Designing an antibody Fv against a Sphingomonas DUF3489 protein

The target is a DUF3489 domain-containing protein from Sphingomonas: MTTQKKATTKAAMVTKILSREKGATLPEMSKATGWQPHSCRAFLTGLRKKGSILKEQRSDGQLAYRIAPVVDHPSPIDAERAQ

The starting Fv, with heavy and light chains each numbered sequentially: VH: EVQLLQSGAELVRPGALVKLSCKASGFTLTNFVIHWVKQRPEQGLEWFGWILPSIGLAIYDPKFQGKASITADTSSNTAYLQLSSLTSEDTAVYYCAGESTRTDRVDYWGQGTSVTVSS VL: DVLMTQTPLSLPVSLGDQASISCRSSQSLHFSDGKNNLEWYLQKPGQSPKLLIYKASNRFSGVPDRFSGSGSGTDFTLKISRVEAEDLGVYYCFQTLFYPPTFGGGTKLEIK

Predicted starting complex, target first:
Amino acid sequence: MTTQKKATTKAAMVTKILSREKGATLPEMSKATGWQPHSCRAFLTGLRKKGSILKEQRSDGQLAYRIAPVVDHPSPIDAERAQ
Amino acid sequence: EVQLLQSGAELVRPGALVKLSCKASGFTLTNFVIHWVKQRPEQGLEWFGWILPSIGLAIYDPKFQGKASITADTSSNTAYLQLSSLTSEDTAVYYCAGESTRTDRVDYWGQGTSVTVSS
Amino acid sequence: DVLMTQTPLSLPVSLGDQASISCRSSQSLHFSDGKNNLEWYLQKPGQSPKLLIYKASNRFSGVPDRFSGSGSGTDFTLKISRVEAEDLGVYYCFQTLFYPPTFGGGTKLEIK
Repeated sequence: MTTQKKATTKAAMVTKILSREKGATLPEMSKATGWQPHSCRAFLTGLRKKGSILKEQRSDGQLAYRIAPVVDHPSPIDAERAQ
Repeated sequence: EVQLLQSGAELVRPGALVKLSCKASGFTLTNFVIHWVKQRPEQGLEWFGWILPSIGLAIYDPKFQGKASITADTSSNTAYLQLSSLTSEDTAVYYCAGESTRTDRVDYWGQGTSVTVSS
Repeated sequence: DVLMTQTPLSLPVSLGDQASISCRSSQSLHFSDGKNNLEWYLQKPGQSPKLLIYKASNRFSGVPDRFSGSGSGTDFTLKISRVEAEDLGVYYCFQTLFYPPTFGGGTKLEIK
């Protein structure tokens, strides 16, 4: 019926993607949601009200965002063989 | 050992409120997404909601919004599911399941908590 | 919601038979990460679900090599090369790529 449910679905999807250790770039967020880059940046601003968002350069030079979990002090089991 | 330990079975009356717990052991809750999954008697698995404990953000299947409240207490390494206004349709086993933020797969399941709503 | 359709709903087999279970999604589970975001679970009677296969084809730790997953996009298959008694239960496919995450309806593997 309305587009409101799809926007909530996309926000939930992006939040989970950002929770991953590898995070997401703005193009990746935009591709997953169909949102314009400015909307992706606004979403990140909103998330910063709830927790820390790290901005880190990947090995390929791209800028990725991620939610800063306690994973910066990883346990051996959390560090294992992610595929 | 890595595990999710869920609270014991609940027998409750319609209209009541119940709060179920899911305690992480052997890992830090904030390194995971915690899913809640419902299974009615003799039926399949139904996703219910998840929480990202690192920022306290819970997301629900819209049909359970208002029914459920998902929270986490990082100091006790425990996630919670509160169900309100219980009806016979809420009679089910409720599982918590952990998805590591590193591995991106749901690889840890609690043993389930049986909730029976009797009139 | 992404619909996950499993076939068959019930699969009676003899011990030692090969079993094949299909899962079809209403949207492609192939994502920009280059992977097919599909998991397979086994729920034995009276137990919680246990992960068998993740990302369509990777066996989880401790899962016997008689289990294999294949497929891409919208069509996925779980195969058991030689069914053993401990393989009885209900098999579910599951996707977490799209919100809400959704399970297939399940396939009951039964020994005759």

Every structure and outcome here comes from computation, with nothing measured in the laboratory.

Problem: The first candidate changes heavy serine 54 to arginine in CDR-H2, where the serine rests against target Pro69. What does a longer side chain do?

Solution: It scores level with the start and is dropped. Arginine hydrogen-bonds to the backbone of target Ser19 and Ile67 and lies along Ile67 through Val70. However, the Fv shifts and heavy Asn31 loses its hydrogen bond to target Asp78, perhaps cancelling the gain.

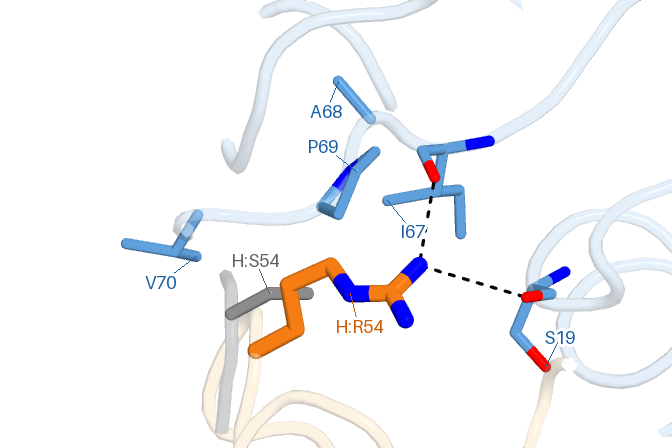
Heavy serine 54 (gray) to arginine (orange), with target Ser19 and Ile67 through Val70 (blue). Here and below, any dashes link polar atoms that lie close in one sampled model; the text counts only contacts that most of the models share.

Problem: In CDR-L1, a serine touches target Lys31. What follows from changing this light serine 32 to asparagine?

Solution: Predicted binding hardly changes, so serine stays. Asparagine leaves target Lys31 and only grazes Glu28, suggesting that the original contact matters little.

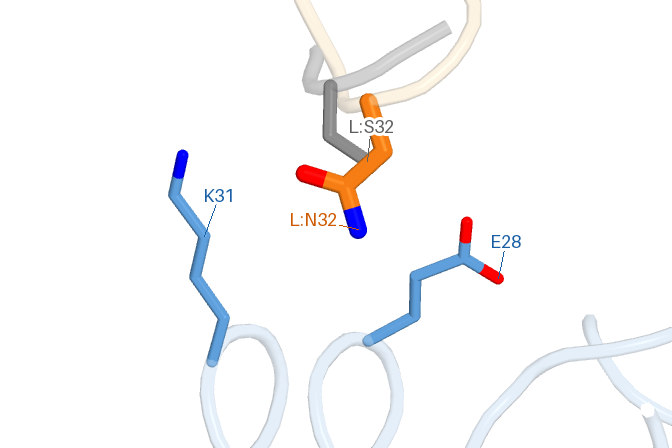
Light serine 32 to asparagine, with target Glu28 and Lys31.

Problem: How does heavy leucine 52 to threonine fare, given that this CDR-H2 leucine sits against target Ser19 and Ile67?

Solution: It scores far below the start, with no reliable placement on the target. The smaller, more polar threonine probably cannot replace leucine's packing.

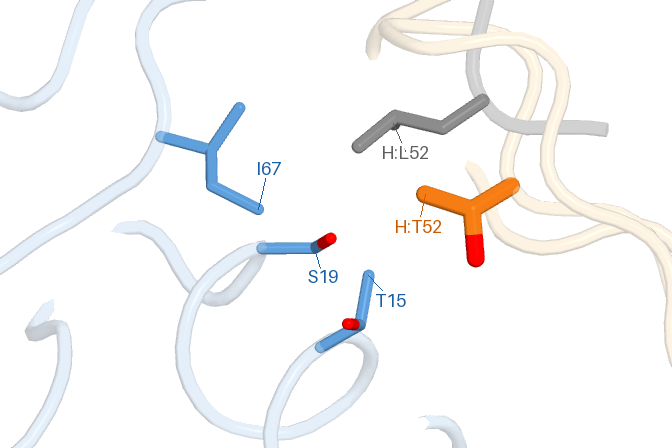
Heavy leucine 52 to threonine, with target Thr15, Ser19 and Ile67.

Problem: Light tyrosine 54 to aspartate replaces a framework ring that just brushes target Gln83. Does it matter?

Solution: The candidate ties with the start and is set aside. Aspartate finds no lasting partner, while the Fv moves and heavy Asn31 again loses target Asp78. The ring appears dispensable.

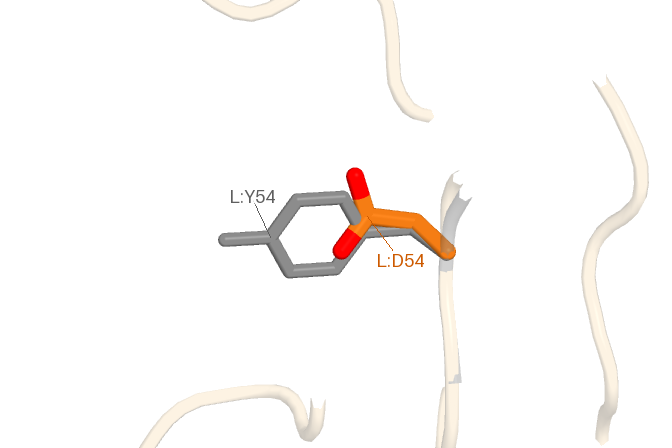
Light tyrosine 54 to aspartate, with the old binder overlaid on the new pose.

Problem: Heavy aspartate 104 to glutamate in CDR-H3 accompanies light tyrosine 99 to glutamate in CDR-L3. The aspartate forms a salt bridge with target Arg20, and the tyrosine covers target Thr9 and Ala12. What happens?

Solution: The pair is predicted to strengthen binding, and this candidate becomes the running best. Heavy Glu104 bridges to both target Arg20 and Lys22. Light Glu99 keeps the tyrosine's contacts, adds target Met13 and pairs with target Lys16. Elsewhere, heavy Glu99 gains a bridge to target Arg20, while heavy Arg102 loses one to target Glu21. Long acidic side chains seem to suit this basic patch, though neither substitution can be credited alone.

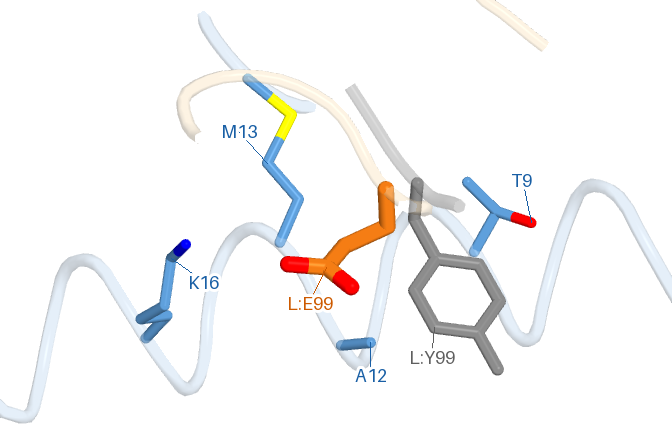
Light tyrosine 99 to glutamate, with target Thr9, Ala12, Met13 and Lys16.

Problem: Light aspartate 33 to leucine replaces a CDR-L1 salt-bridge partner of target Lys22, and light serine 61 to threonine alters a CDR-L2 residue without stable contacts. What is the net effect?

Solution: Expected binding is similar, and neither is kept. Leucine meets target Ile17 and Glu28 and makes a backbone hydrogen bond with Arg20, while threonine stays unengaged. New packing may offset the lost charge pairing.

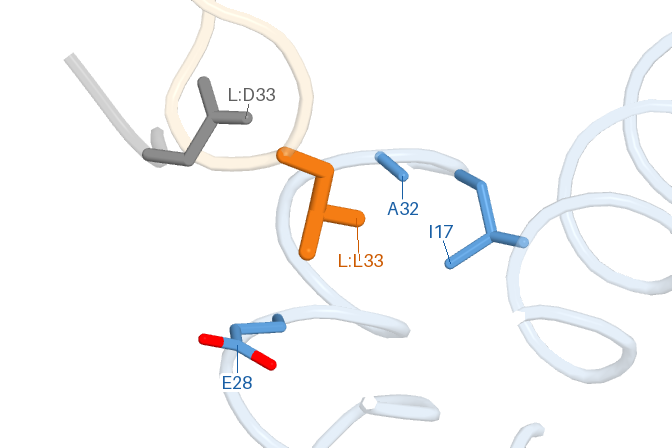
Light aspartate 33 to leucine, old binder overlaid on the new pose, with target Ile17, Glu28 and Ala32.

Problem: What about heavy threonine 103 to isoleucine, at a CDR-H3 position with no persistent target contact in the running best?

Solution: A much weaker binder is expected. Isoleucine makes no persistent contact either. Heavy Thr30 loses a hydrogen bond to target Val70, but the contacts do not explain so large a drop.

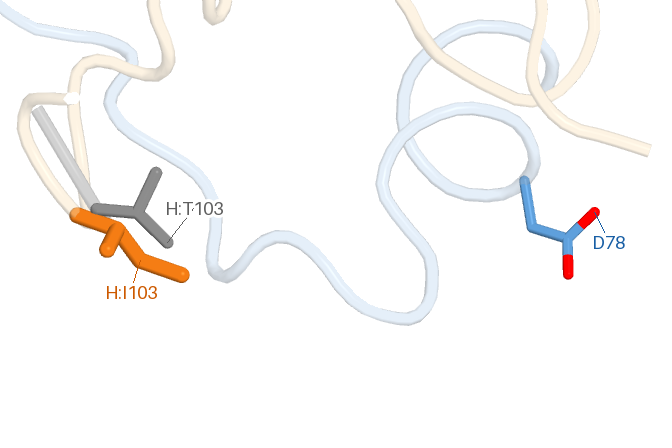
Heavy threonine 103 to isoleucine, with target Asp78.

Problem: A CDR-H3 arginine touches target Glu21 and holds target Asp78 by a salt bridge and a hydrogen bond. How does changing this heavy arginine 102 to lysine turn out?

Solution: It scores about the same, so arginine remains. Lysine retains only the contact with target Glu21, which suggests that the links to Asp78 add little.

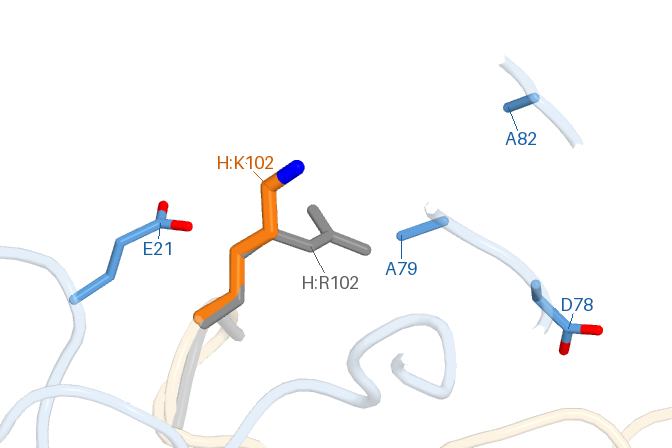
Heavy arginine 102 to lysine, with target Glu21, Asp78, Ala79 and Ala82.

Problem: Heavy serine 54 to isoleucine comes with light phenylalanine 31 to leucine. The serine skims target Ile67 and Pro69, and the CDR-L1 ring leans on target Ile17. Where does this candidate land?

Solution: It draws level with the running best and is not adopted. Isoleucine settles against target Ile67, Ala68 and Pro69, but leucine loses touch and the Fv shifts. Gains and losses plausibly balance.

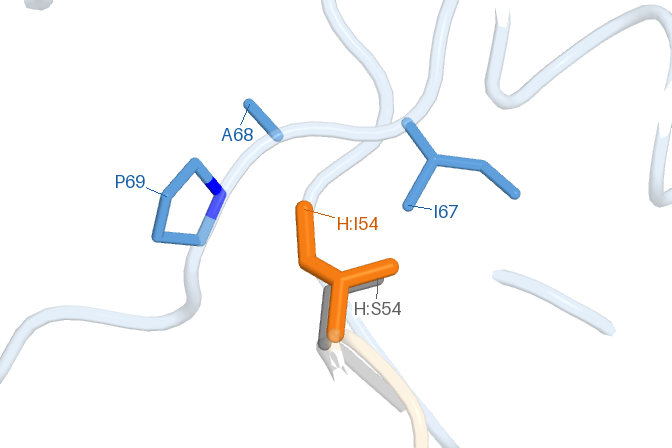
Heavy serine 54 to isoleucine, with target Ile67, Ala68 and Pro69.

Problem: Heavy leucine 52 to valine shortens a side chain touching target Ser19, while light phenylalanine 60 to isoleucine changes an unengaged CDR-L2 residue. What results?

Solution: Binding is predicted to weaken sharply, and no dependable pose emerges. The earlier threonine result points toward the loss of heavy Leu52, although the light substitution may contribute.

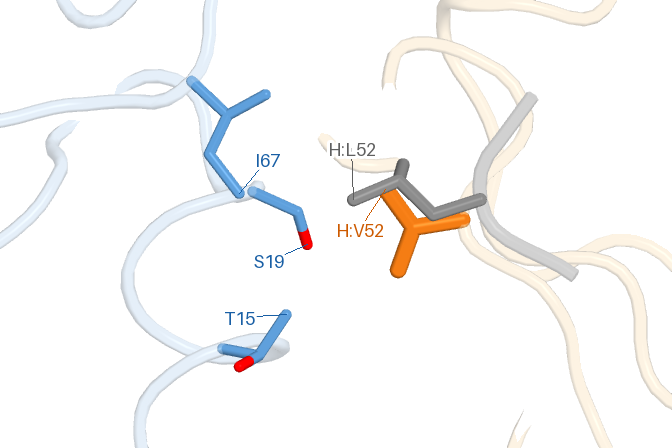
Heavy leucine 52 to valine, with target Thr15, Ser19 and Ile67.

Problem: Heavy isoleucine 55 to phenylalanine joins heavy threonine 103 to lysine. The CDR-H2 isoleucine nestles against target Lys50 and Ile67, and the threonine has no regular partner. How do larger residues fare?

Solution: They score far below the running best. Phenylalanine keeps target Ile67 but trades Lys50 for Thr15, the new lysine finds no partner, and the Fv moves. The ring may fit poorly, but heavy position 103 is also sensitive, so the cause is unresolved.

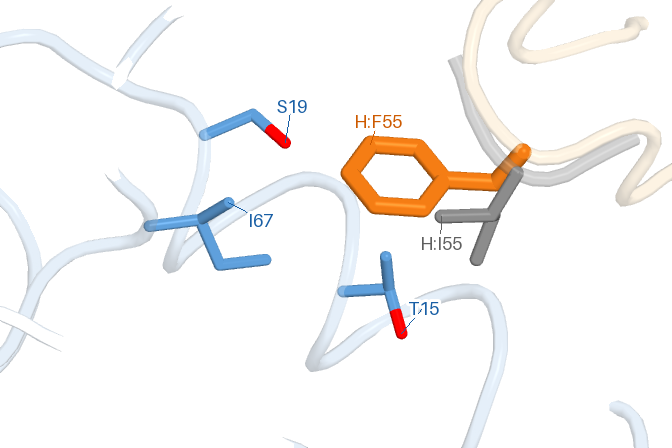
Heavy isoleucine 55 to phenylalanine, old binder overlaid on the new pose, with target Thr15, Ser19 and Ile67.

Problem: Heavy serine 54 to arginine returns, now alongside the two new glutamates. Here the serine only grazes target Ile67 and Pro69. What does it do this time?

Solution: This candidate is expected to be a stronger binder and becomes the running best. Arginine again hydrogen-bonds to the backbone of target Ser19 and Ile67, and it packs against Ile67 and Pro69. The Fv now stays in place, which may let those bonds pay off.

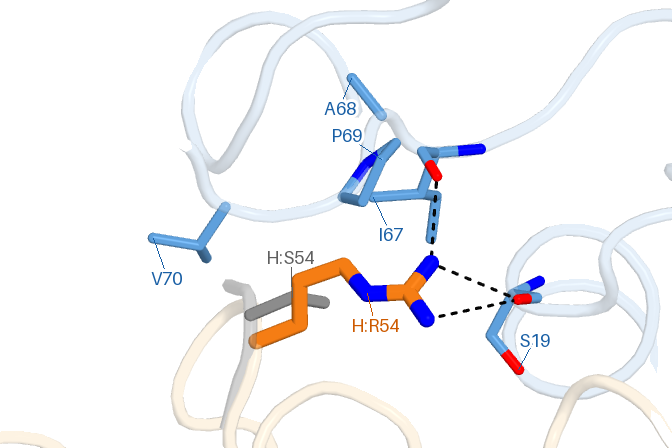
Heavy serine 54 to arginine, with target Ser19 and Ile67 through Val70.

Problem: Heavy arginine 54 to tyrosine replaces that partner of target Ser19 and Ile67, and heavy arginine 102 to tryptophan replaces a neighbor of target Glu21. How do aromatics compare?

Solution: Predicted binding falls steeply, and the complex cannot be modelled with confidence. Lost hydrogen bonds or ring bulk at either site could be responsible.

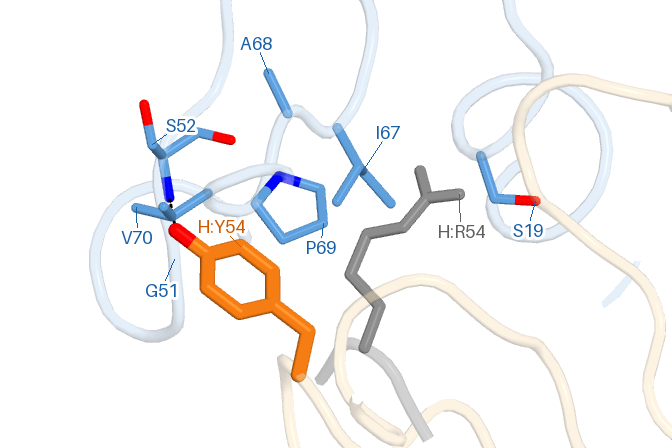
Heavy arginine 54 to tyrosine, with target Ser19, Gly51, Ser52 and Ile67 through Val70.

Problem: A CDR-H3 threonine touches target Ser19 and shares a backbone-to-backbone hydrogen bond with target Glu21. What does changing this heavy threonine 101 to leucine bring?

Solution: It scores below the running best. Leucine preserves both contacts and adds target Arg20, but the Fv shifts, pulling heavy Arg54 and Ile55 off target Ile67. Extra bulk here seems to cost packing in CDR-H2.

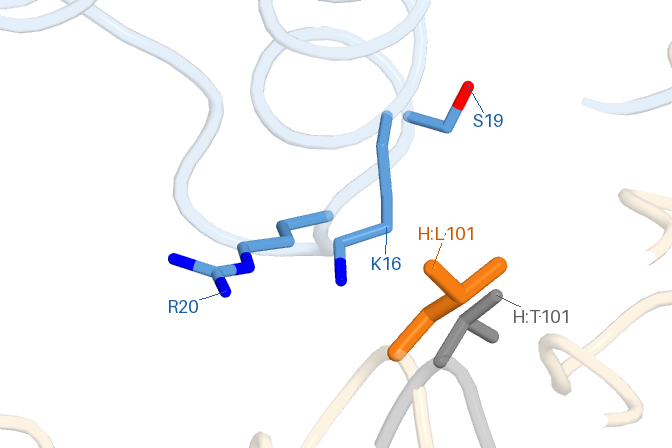
Heavy threonine 101 to leucine, with target Lys16, Ser19 and Arg20.

Problem: Heavy threonine 101 to leucine, beside target Ser19 and Glu21, is now paired with light threonine 96 to asparagine. That CDR-L3 threonine hydrogen-bonds through its backbone to target Lys16. What does the combination do?

Solution: It is predicted to weaken binding greatly. Asparagine also bonds to target Lys16, but heavy Glu99 stops packing there, and heavy Ile55 again loses its contacts. Since leucine alone costs less, asparagine probably adds to the harm.

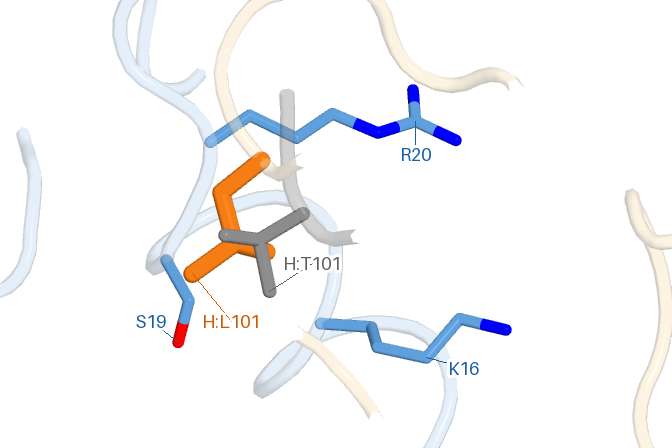
Heavy threonine 101 to leucine in the paired candidate, with target Lys16, Ser19 and Arg20.

Problem: Heavy isoleucine 55 to alanine trims the side chain lying against target Lys50 and Ile67. How does the interface respond?

Solution: The candidate scores far below the running best. Alanine merely brushes target Thr15, the Fv moves, and heavy Glu99 loses its bridge to target Arg20. Isoleucine may anchor the whole arrangement.

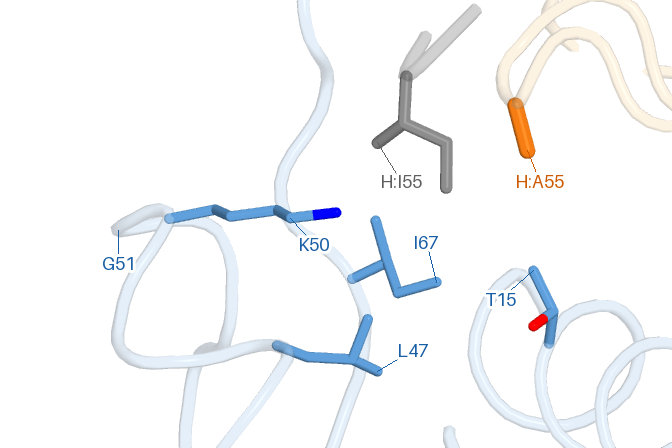
Heavy isoleucine 55 to alanine, with target Thr15, Leu47, Lys50, Gly51 and Ile67.

Problem: And heavy isoleucine 55 to valine, which removes just one carbon beside target Lys50 and Ile67?

Solution: Again a far weaker binder is expected. Valine loses both contacts and scarcely reaches target Thr15 as the Fv shifts. The site apparently needs isoleucine's length and shape.

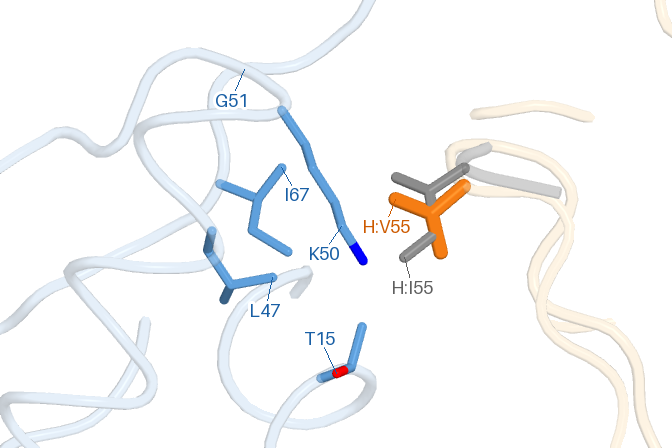
Heavy isoleucine 55 to valine, with target Thr15, Leu47, Lys50, Gly51 and Ile67.

Problem: Heavy arginine 102 to lysine recurs, with the arginine now touching only target Glu21. What changes?

Solution: Predicted binding holds steady, and arginine stays. Lysine makes the same contact, so either long, positive side chain seems adequate.

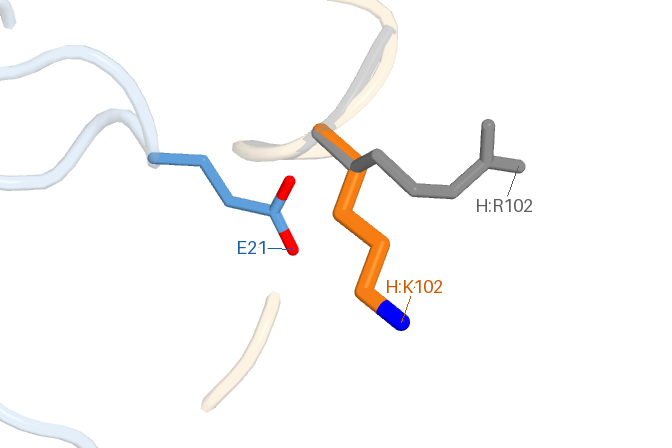
Heavy arginine 102 to lysine, with target Glu21.

The best design overall carries heavy serine 54 to arginine, heavy aspartate 104 to glutamate and light tyrosine 99 to glutamate. It scores far above the start, and its interface is predicted with moderate confidence.

Its sequence: VH: EVQLLQSGAELVRPGALVKLSCKASGFTLTNFVIHWVKQRPEQGLEWFGWILPRIGLAIYDPKFQGKASITADTSSNTAYLQLSSLTSEDTAVYYCAGESTRTERVDYWGQGTSVTVSS VL: DVLMTQTPLSLPVSLGDQASISCRSSQSLHFSDGKNNLEWYLQKPGQSPKLLIYKASNRFSGVPDRFSGSGSGTDFTLKISRVEAEDLGVYYCFQTLFEPPTFGGGTKLEIK

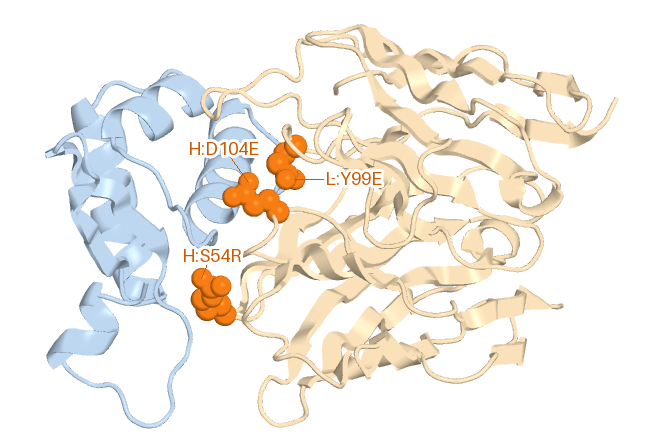
The final complex, with the target pale blue, the binder pale orange and the substituted side chains as orange spheres.

The predictions favor acidic side chains around the target's basic Lys16, Arg20 and Lys22. Heavy Glu99 and Glu104 supply the final salt bridges, while light Glu99, tested only together with heavy Glu104, rests against target Thr9, Ala12 and Met13. In CDR-H2, they favor leucine at heavy 52 against target Ser19, isoleucine at heavy 55 against target Lys50 and Ile67, and, once the glutamates are present, arginine at heavy 54 to reach the target backbone.

They disfavor smaller residues at heavy 52 or 55, leucine at heavy 101, isoleucine at heavy 103, and paired aromatics at heavy 54 and 102. Light positions 32 and 54 tolerate the substitutions tried, and heavy 102 accepts lysine. Added contacts appear to help most when the Fv keeps its position on the target.